# Substitutions in a nanobody designed against a BrnT family toxin

The target is a BrnT family toxin from Betaproteobacteria: MRPKHCLIDKGSSMAYIADMEFEWDETKNEACLRERGFDFAYVLKAFVDPDRLVRKDHRWDYGEDRFQLMGVVEERVFVVIYTVRKRAVRIISARKANSREVTQYENNASES

The starting binder is a nanobody, numbered sequentially along its chain: DVQLVESGGGLVQAGGSLRLSCAASGFTINDHIMYWGRQAPGKGREWVSGIIVSGNIIAYASSVKGRFTISRDNAKNTLYLQMNNLKPEDTALYYCARDEGLGDAVLYWGQGTQVTVSS

Co-folded model of the target and the binder:
Amino acid sequence: MRPKHCLIDKGSSMAYIADMEFEWDETKNEACLRERGFDFAYVLKAFVDPDRLVRKDHRWDYGEDRFQLMGVVEERVFVVIYTVRKRAVRIISARKANSREVTQYENNASES
Amino acid sequence: DVQLVESGGGLVQAGGSLRLSCAASGFTINDHIMYWGRQAPGKGREWVSGIIVSGNIIAYASSVKGRFTISRDNAKNTLYLQMNNLKPEDTALYYCARDEGLGDAVLYWGQGTQVTVSS
């Protein structure tokens, strides 16, 4: 039986995550809260968004696969960078989406 | 074999309350993102609420926030939607659903349970 996978846009595949445990570097989390006004725990709700957009991040060789998620938290689109570990989703960074990204998110969500 | 069986719908007066249940079998809800959605007559499916069960991470559509509460009982492998202060516009067939993983919005849906709210 083929492993189950997630699809994003045009046939992209993502690994299934059986346990949705989340982790992060607490120093980065504290910096995000201080500098941006929200912490990583707040943006975990973006993963619940059924219209979230996820793509693999190829900008660098990170030594592991990294992903970019665009998803809504309390009516605002966020961009979350994460990686998948054996039993956890590790949050790398998070920020509010810019206007171009909001437009991209909204166009995709309306196709439903 | 995966099954989702919704129950608890019915006819209720505006301002009233209902509690929906979604009994899951064939998988463990704690391993998934679970949703409630609804479909009003002549409309497409609307997302209502979702939960990443293992982390208790919960979100709501703005139209129901403050009135509806998603919850679960992992021992019974059952998802709940407590609906309070119901309005006629909440009239719909309510479905629970299982997400297949990150990035894929395609969901395994149950058969649904009808909620009808009268004035």

Every structure and outcome we discuss is a computed prediction, not a laboratory measurement.

## Candidate 1: p.Glu100Pro

We begin in the binder's CDR3, putting proline in place of Glu100, which only grazes the target's Tyr16.

The candidate ranks worse, so the starting design remains the current lead. No reliable binding arrangement emerges, and so faint an original contact does not explain why.

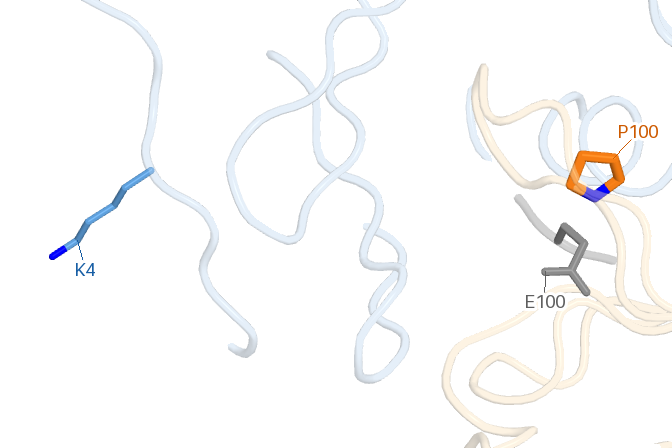
Here is p.Glu100Pro with target Lys4, the old side chain in gray, the new in orange and the target residue in blue. These views use one predicted model apiece and draw its polar contacts as dashes; the text goes by what most predictions agree on, which may be fewer bonds.

## Candidate 2: p.Ile57Val and p.Ala59Leu

Now we change two CDR2 residues. Ile57, resting against the target's Phe22, Leu44 and Lys45, shrinks to valine, while Ala59, against target Val48, grows to leucine.

This pair scores far below the current lead and cannot be placed with confidence. Valine may leave a gap, or leucine may crowd the target's helix, but we cannot separate their effects.

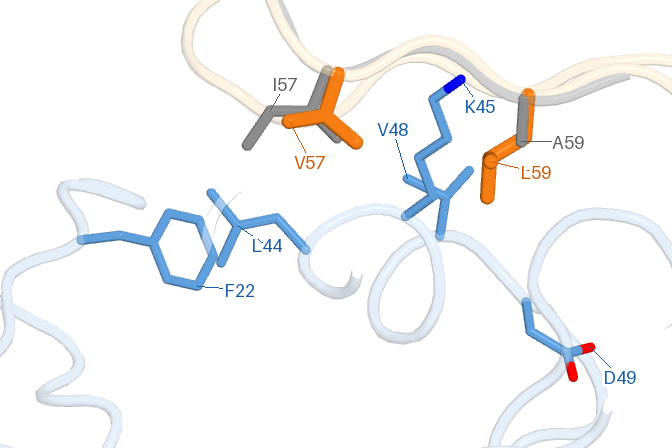
The p.Ile57Val and p.Ala59Leu variant is laid onto the earlier pose, with target Phe22, Leu44, Lys45 and Val48.

## Candidate 3: p.Ser54Pro

Ser54, also in CDR2, hydrogen-bonds to the backbone of target Met20. Here it becomes proline.

The modelled interaction gets much weaker, leaving no trustworthy pose. Proline removes the hydroxyl, but it also restricts the backbone, and a distorted CDR2 loop is a plausible cause.

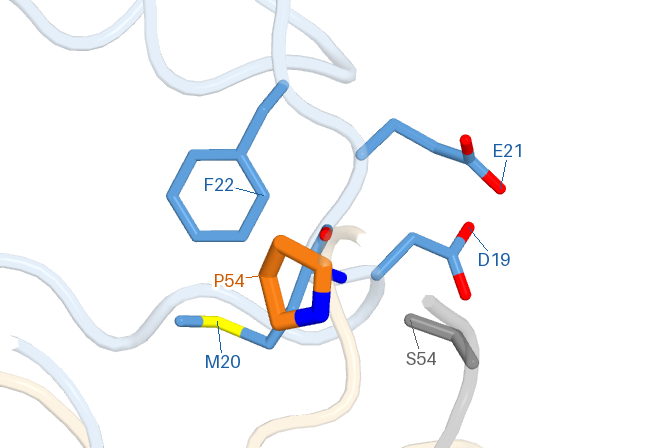
We see p.Ser54Pro on the earlier pose, beside target Asp19, Met20, Glu21 and Phe22.

## Candidate 4: p.His32Asn and p.Glu100Pro

In CDR1, His32 brushes the target's Tyr16 and Ala18. It becomes asparagine, while binder Glu100, at the fringe of that same Tyr16, again becomes proline.

Together they rank better, and both enter the current lead. Neither new residue holds a steady target contact, so the benefit may come through loop shape. Since the proline alone scores below the start, Asn32 makes the difference in its presence. Whether Asn32 would help alone is untested.

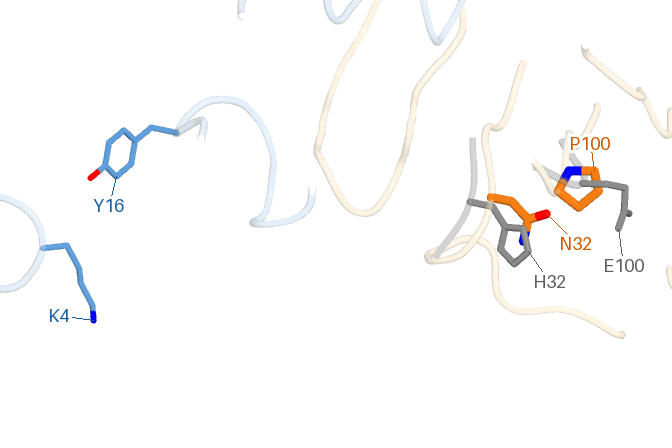
The substitutions p.His32Asn and p.Glu100Pro appear with target Lys4 and Tyr16.

## Candidate 5: p.Ile57Tyr

In this lead, binder Ile57 nestles among the target's Phe22, Leu44, Lys45 and Val48. What happens with tyrosine there?

The candidate ranks far worse, and the prediction settles on no dependable complex. The space between the target's strand and helix is probably too tight for an aromatic ring.

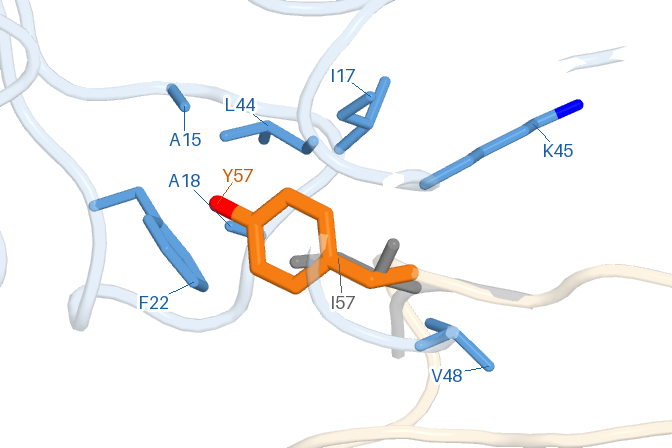
Overlaid on the earlier pose, p.Ile57Tyr is shown with target residues including Phe22, Leu44, Lys45 and Val48.

## Candidate 6: p.Ile57Ser

We stay with binder Ile57 and those same neighbours, and substitute serine.

It scores far below the current lead, again without a credible pose. A small polar side chain presumably leaves this largely nonpolar patch uncovered, so isoleucine stays.

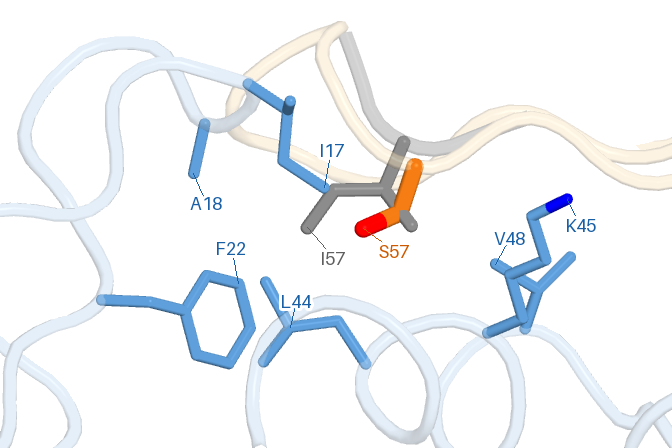
This view places p.Ile57Ser on the earlier pose, near target Phe22, Leu44, Lys45 and Val48.

## Candidate 7: p.Tyr35Ile

Next, isoleucine replaces Tyr35 of CDR1. The tyrosine lies against target Val48 and Pro50, and hydrogen-bonds to target Arg52 and the Val48 backbone.

The modelled interaction gets far weaker, and the binder's placement becomes uncertain. Isoleucine is hydrophobic, but it has neither the ring's reach nor the hydroxyl, and this site likely uses both.

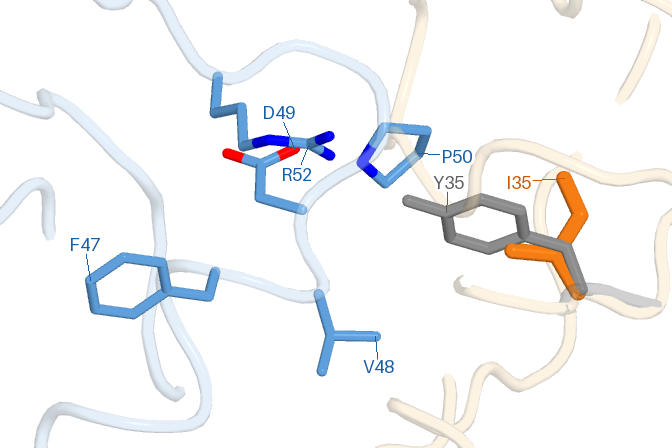
On the earlier pose, p.Tyr35Ile appears with target Phe47, Val48, Asp49, Pro50 and Arg52.

## Candidate 8: p.Asp104Asn

Back in CDR3, Asp104 hydrogen-bonds to the backbone of Val54, in a target strand. The substitution turns its carboxylate into an amide.

This one scores above the current lead, and we carry Asn104 forward. It retains a hydrogen bond to that backbone and also settles against Val54. A neutral amide probably costs less to bury beside a nonpolar residue than a charge does.

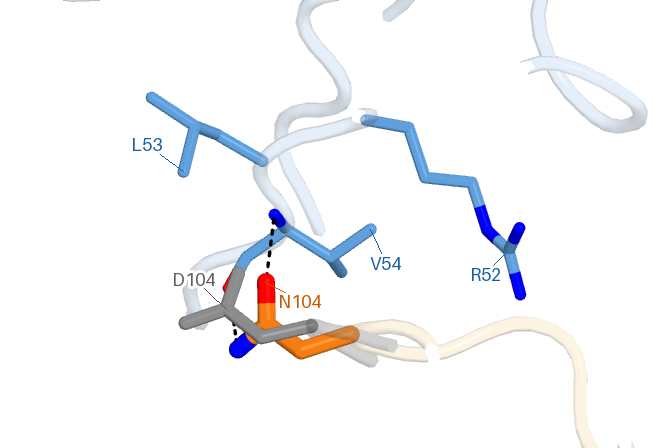
Here p.Asp104Asn is drawn with target Arg52, Leu53 and Val54.

## Candidate 9: p.Ile57Leu

Binder Ile57 now contacts target Phe22, Leu44 and Lys45. We exchange it for its isomer, leucine.

The result ranks worse. Leu57 touches target Leu44, Lys45 and Val48 but lets go of Phe22, and binder Ile33 loses target Ile17. With size and hydrophobicity essentially unchanged, the position of the branch seems to matter.

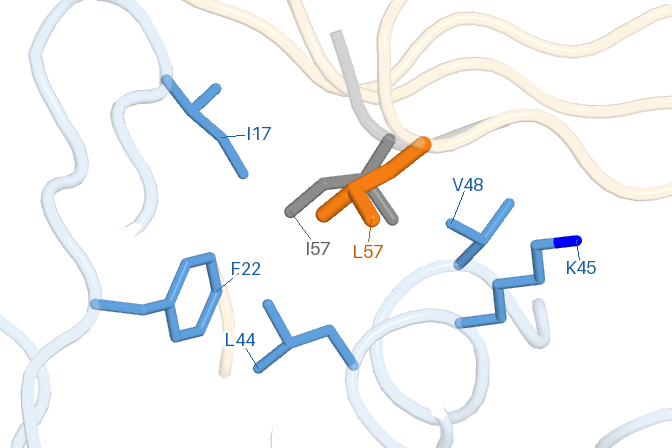
Target Ile17, Phe22, Leu44, Lys45 and Val48 accompany p.Ile57Leu.

## Candidate 10: p.Asn104Trp

Binder Asn104 leans on target Val54 and bonds to its backbone. Suppose it becomes tryptophan.

The modelled interaction gets weaker, so we keep asparagine. Trp104 only skims Val54, without the hydrogen bond. Binder Leu102 also loses target Phe47 and Arg52, and binder Asp31 loses target Ala18. The bulky ring may be pushing CDR3 out of position.

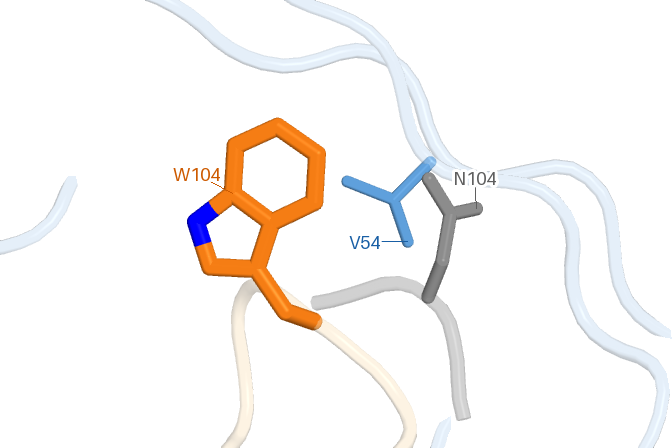
For p.Asn104Trp, the old binder is laid onto the new pose beside target Val54.

## Candidate 11: p.Ala105Glu

One step along CDR3, Ala105 sits against the target's Pro50. This candidate has glutamate instead.

It ranks far worse, and the pose shifts. Glu105 finds no lasting partner, while binder Asp31, Gly101 and Leu102 lose contacts with target Ala18, Arg52 and Phe47, respectively. A new hydrogen bond from binder Ser54 to the Ala18 backbone does not compensate. A long, charged side chain apparently fits poorly against this proline.

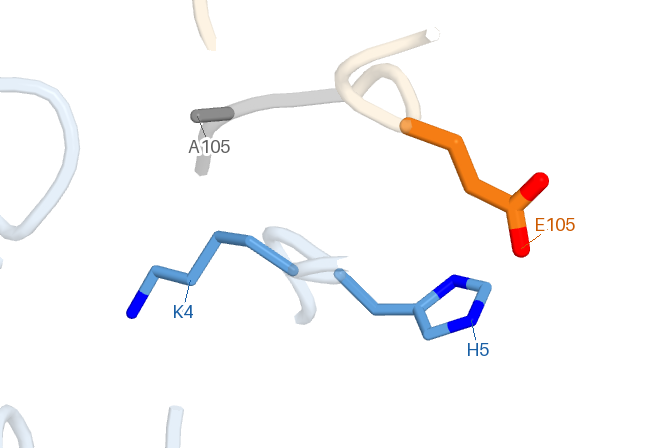
With the old binder laid onto the new pose, p.Ala105Glu is shown with target Lys4 and His5.

## Candidate 12: p.Ser54Ala

In the current lead, binder Ser54 hydrogen-bonds to the backbone of target Ile17. Alanine takes away its hydroxyl.

The two designs rank about level, and serine stays. Ala54 makes only glancing contact with Ile17, so the hydrogen bond appears dispensable here. That supports backbone restriction as proline's earlier problem, although the surrounding design has since changed.

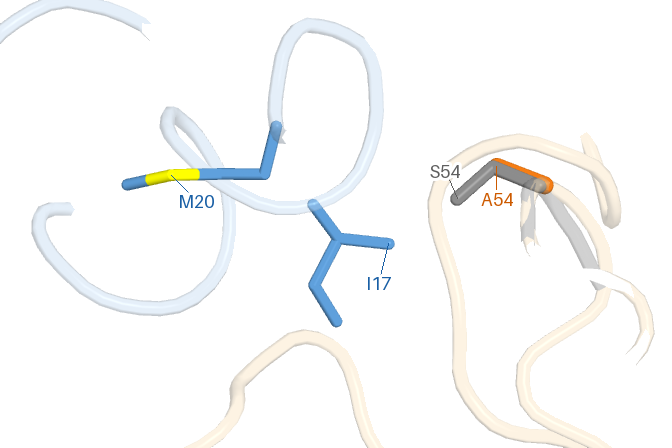
We see p.Ser54Ala beside target Ile17 and Met20.

## Candidate 13: p.Gly50Phe and p.Pro100Ala

Gly50 of CDR2, just reaching target Val48, becomes phenylalanine. Meanwhile Pro100 of CDR3, lightly touching target Ala15, Tyr16 and Ile17, becomes alanine.

The pair falls far below the current lead and yields no reliable pose. The ring may collide with the target near Val48, or alanine may loosen CDR3. Neither substitution is tested alone.

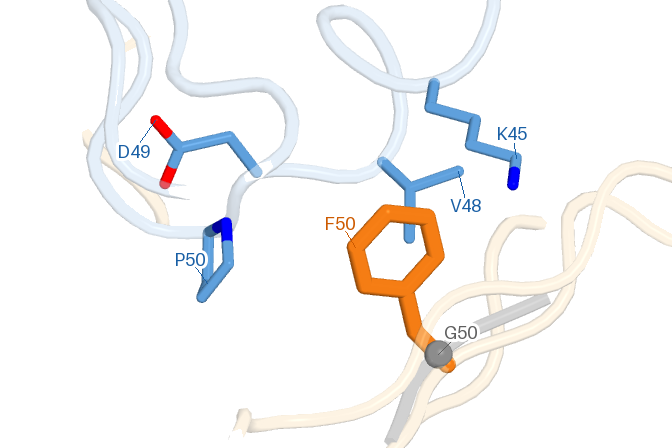
The p.Gly50Phe substitution is laid onto the earlier pose, with target Lys45, Val48, Asp49 and Pro50.

## Candidate 14: p.Ser54Asp

We return to binder Ser54, bonded to the backbone of target Ile17, and try aspartate.

This candidate ranks worse. Asp54 loses the bond and merely brushes target Tyr16, Ile17 and Ala18. Binder Leu102 gains target Met20, but binder Ile33 loses Ile17. Because alanine gives up the same bond without penalty, aspartate's charge or extra bulk is the likelier cause.

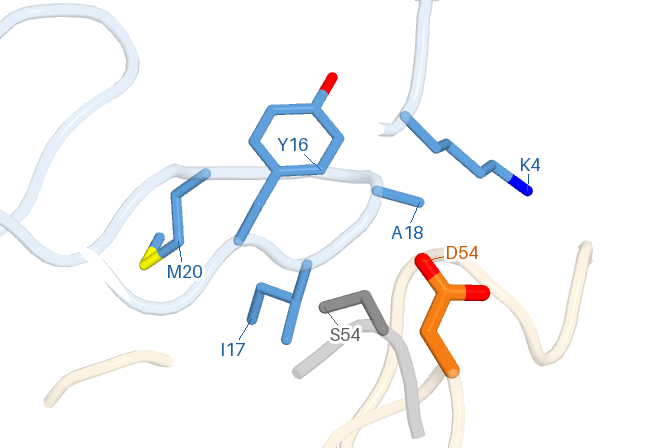
This close-up shows p.Ser54Asp with target Lys4, Tyr16, Ile17, Ala18 and Met20.

## Candidate 15: p.Ile58Tyr

Ile58 in CDR2 has only marginal contact with the target's Lys45. Tyrosine takes its place.

The modelled interaction gets weaker, and the lead stands. The backbone of Tyr58 does gain a hydrogen bond to Lys45, so the contacts leave this result unexplained.

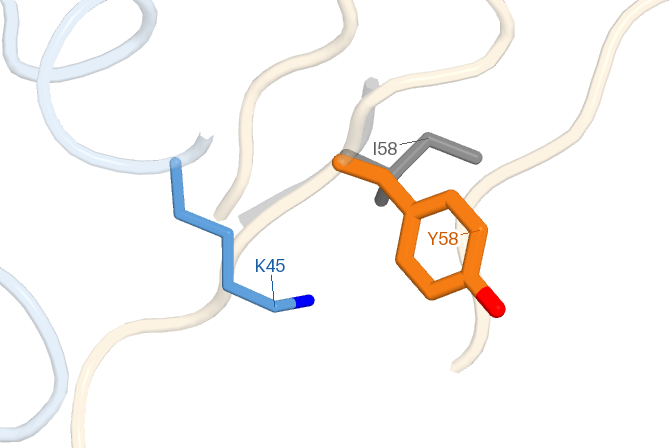
Target Lys45 is drawn beside p.Ile58Tyr.

## Candidate 16: p.Gly55Phe

Gly55 in CDR2 has no consistent contact with the target. Here it becomes phenylalanine.

The candidate ranks better and becomes the current lead. Phe55 lies against Glu21 and Phe22 on a target strand, and Phe22 now meets binder Leu102 in place of binder Ile52. The ring probably helps by covering surface that glycine cannot reach.

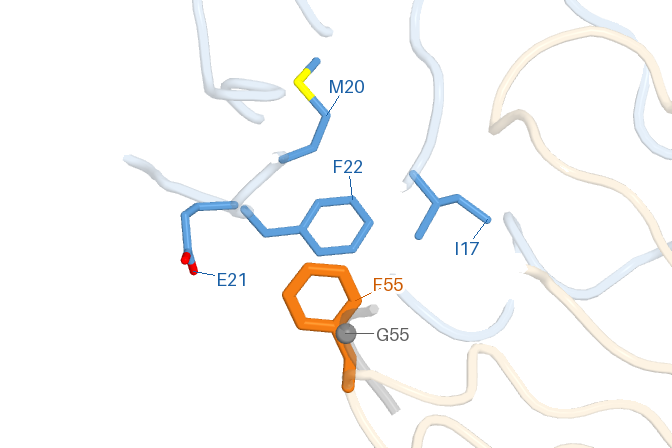
Here p.Gly55Phe appears with target Ile17, Met20, Glu21 and Phe22.

## The design with p.His32Asn, p.Gly55Phe, p.Glu100Pro and p.Asp104Asn

That lead is the best design overall. It ranks far better than the start, and its interface is predicted with confidence.

Its sequence is: DVQLVESGGGLVQAGGSLRLSCAASGFTINDNIMYWGRQAPGKGREWVSGIIVSFNIIAYASSVKGRFTISRDNAKNTLYLQMNNLKPEDTALYYCARDPGLGNAVLYWGQGTQVTVSS

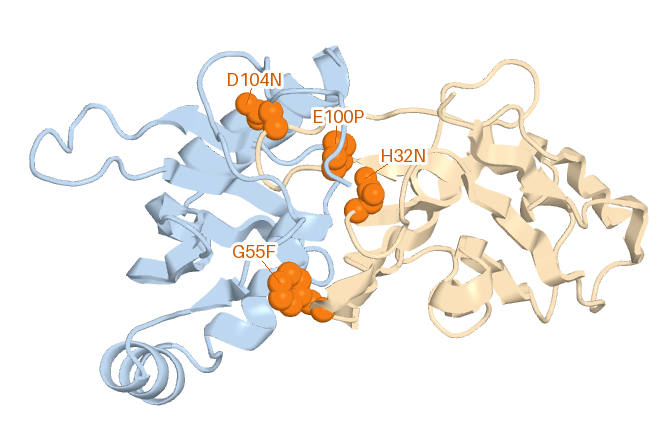
The whole complex shows the target in pale blue, the binder in pale orange and the side chains changed from the start as orange spheres.

So what does this target want from a binder? The predictions favor closely fitted nonpolar side chains across its helix and neighbouring strand. Binder Ile57 covers target Phe22, Leu44 and Lys45, and outranks every replacement tried. Binder Ile52 and Ala59 meet target Val48, while Phe55 extends the binder's coverage along the strand.

Around target Pro50 and Arg52, the models favor packing combined with polar bonds. Binder Tyr35 supplies both. The binder's Trp47 and small Ala105 flank Pro50, while its Asp99 forms a salt bridge with Arg52 and its backbone from Gly101 to Gly103 hydrogen-bonds to that arginine.

CDR3 also holds the target loop from Ala15 to Ile17 through Leu102 and Pro100, with the proline favored only alongside binder Asn32. At binder position 104, a compact neutral amide suits target Val54 best among the residues tried. Several contact residues, including binder Trp47, Ile52, Asp99 and Leu102, are never varied, so their importance rests on the modelled structure alone.

Finally, the predictions argue against negative charge at binder positions 54, 104 and 105, proline at 54, isoleucine at 35, and large rings at 57, 58 and 104. Extra bulk at 50 and 59 is suspect too, though tested only in pairs. They favor preserving the snug contacts and adding surface where there appears to be room, as at position 55.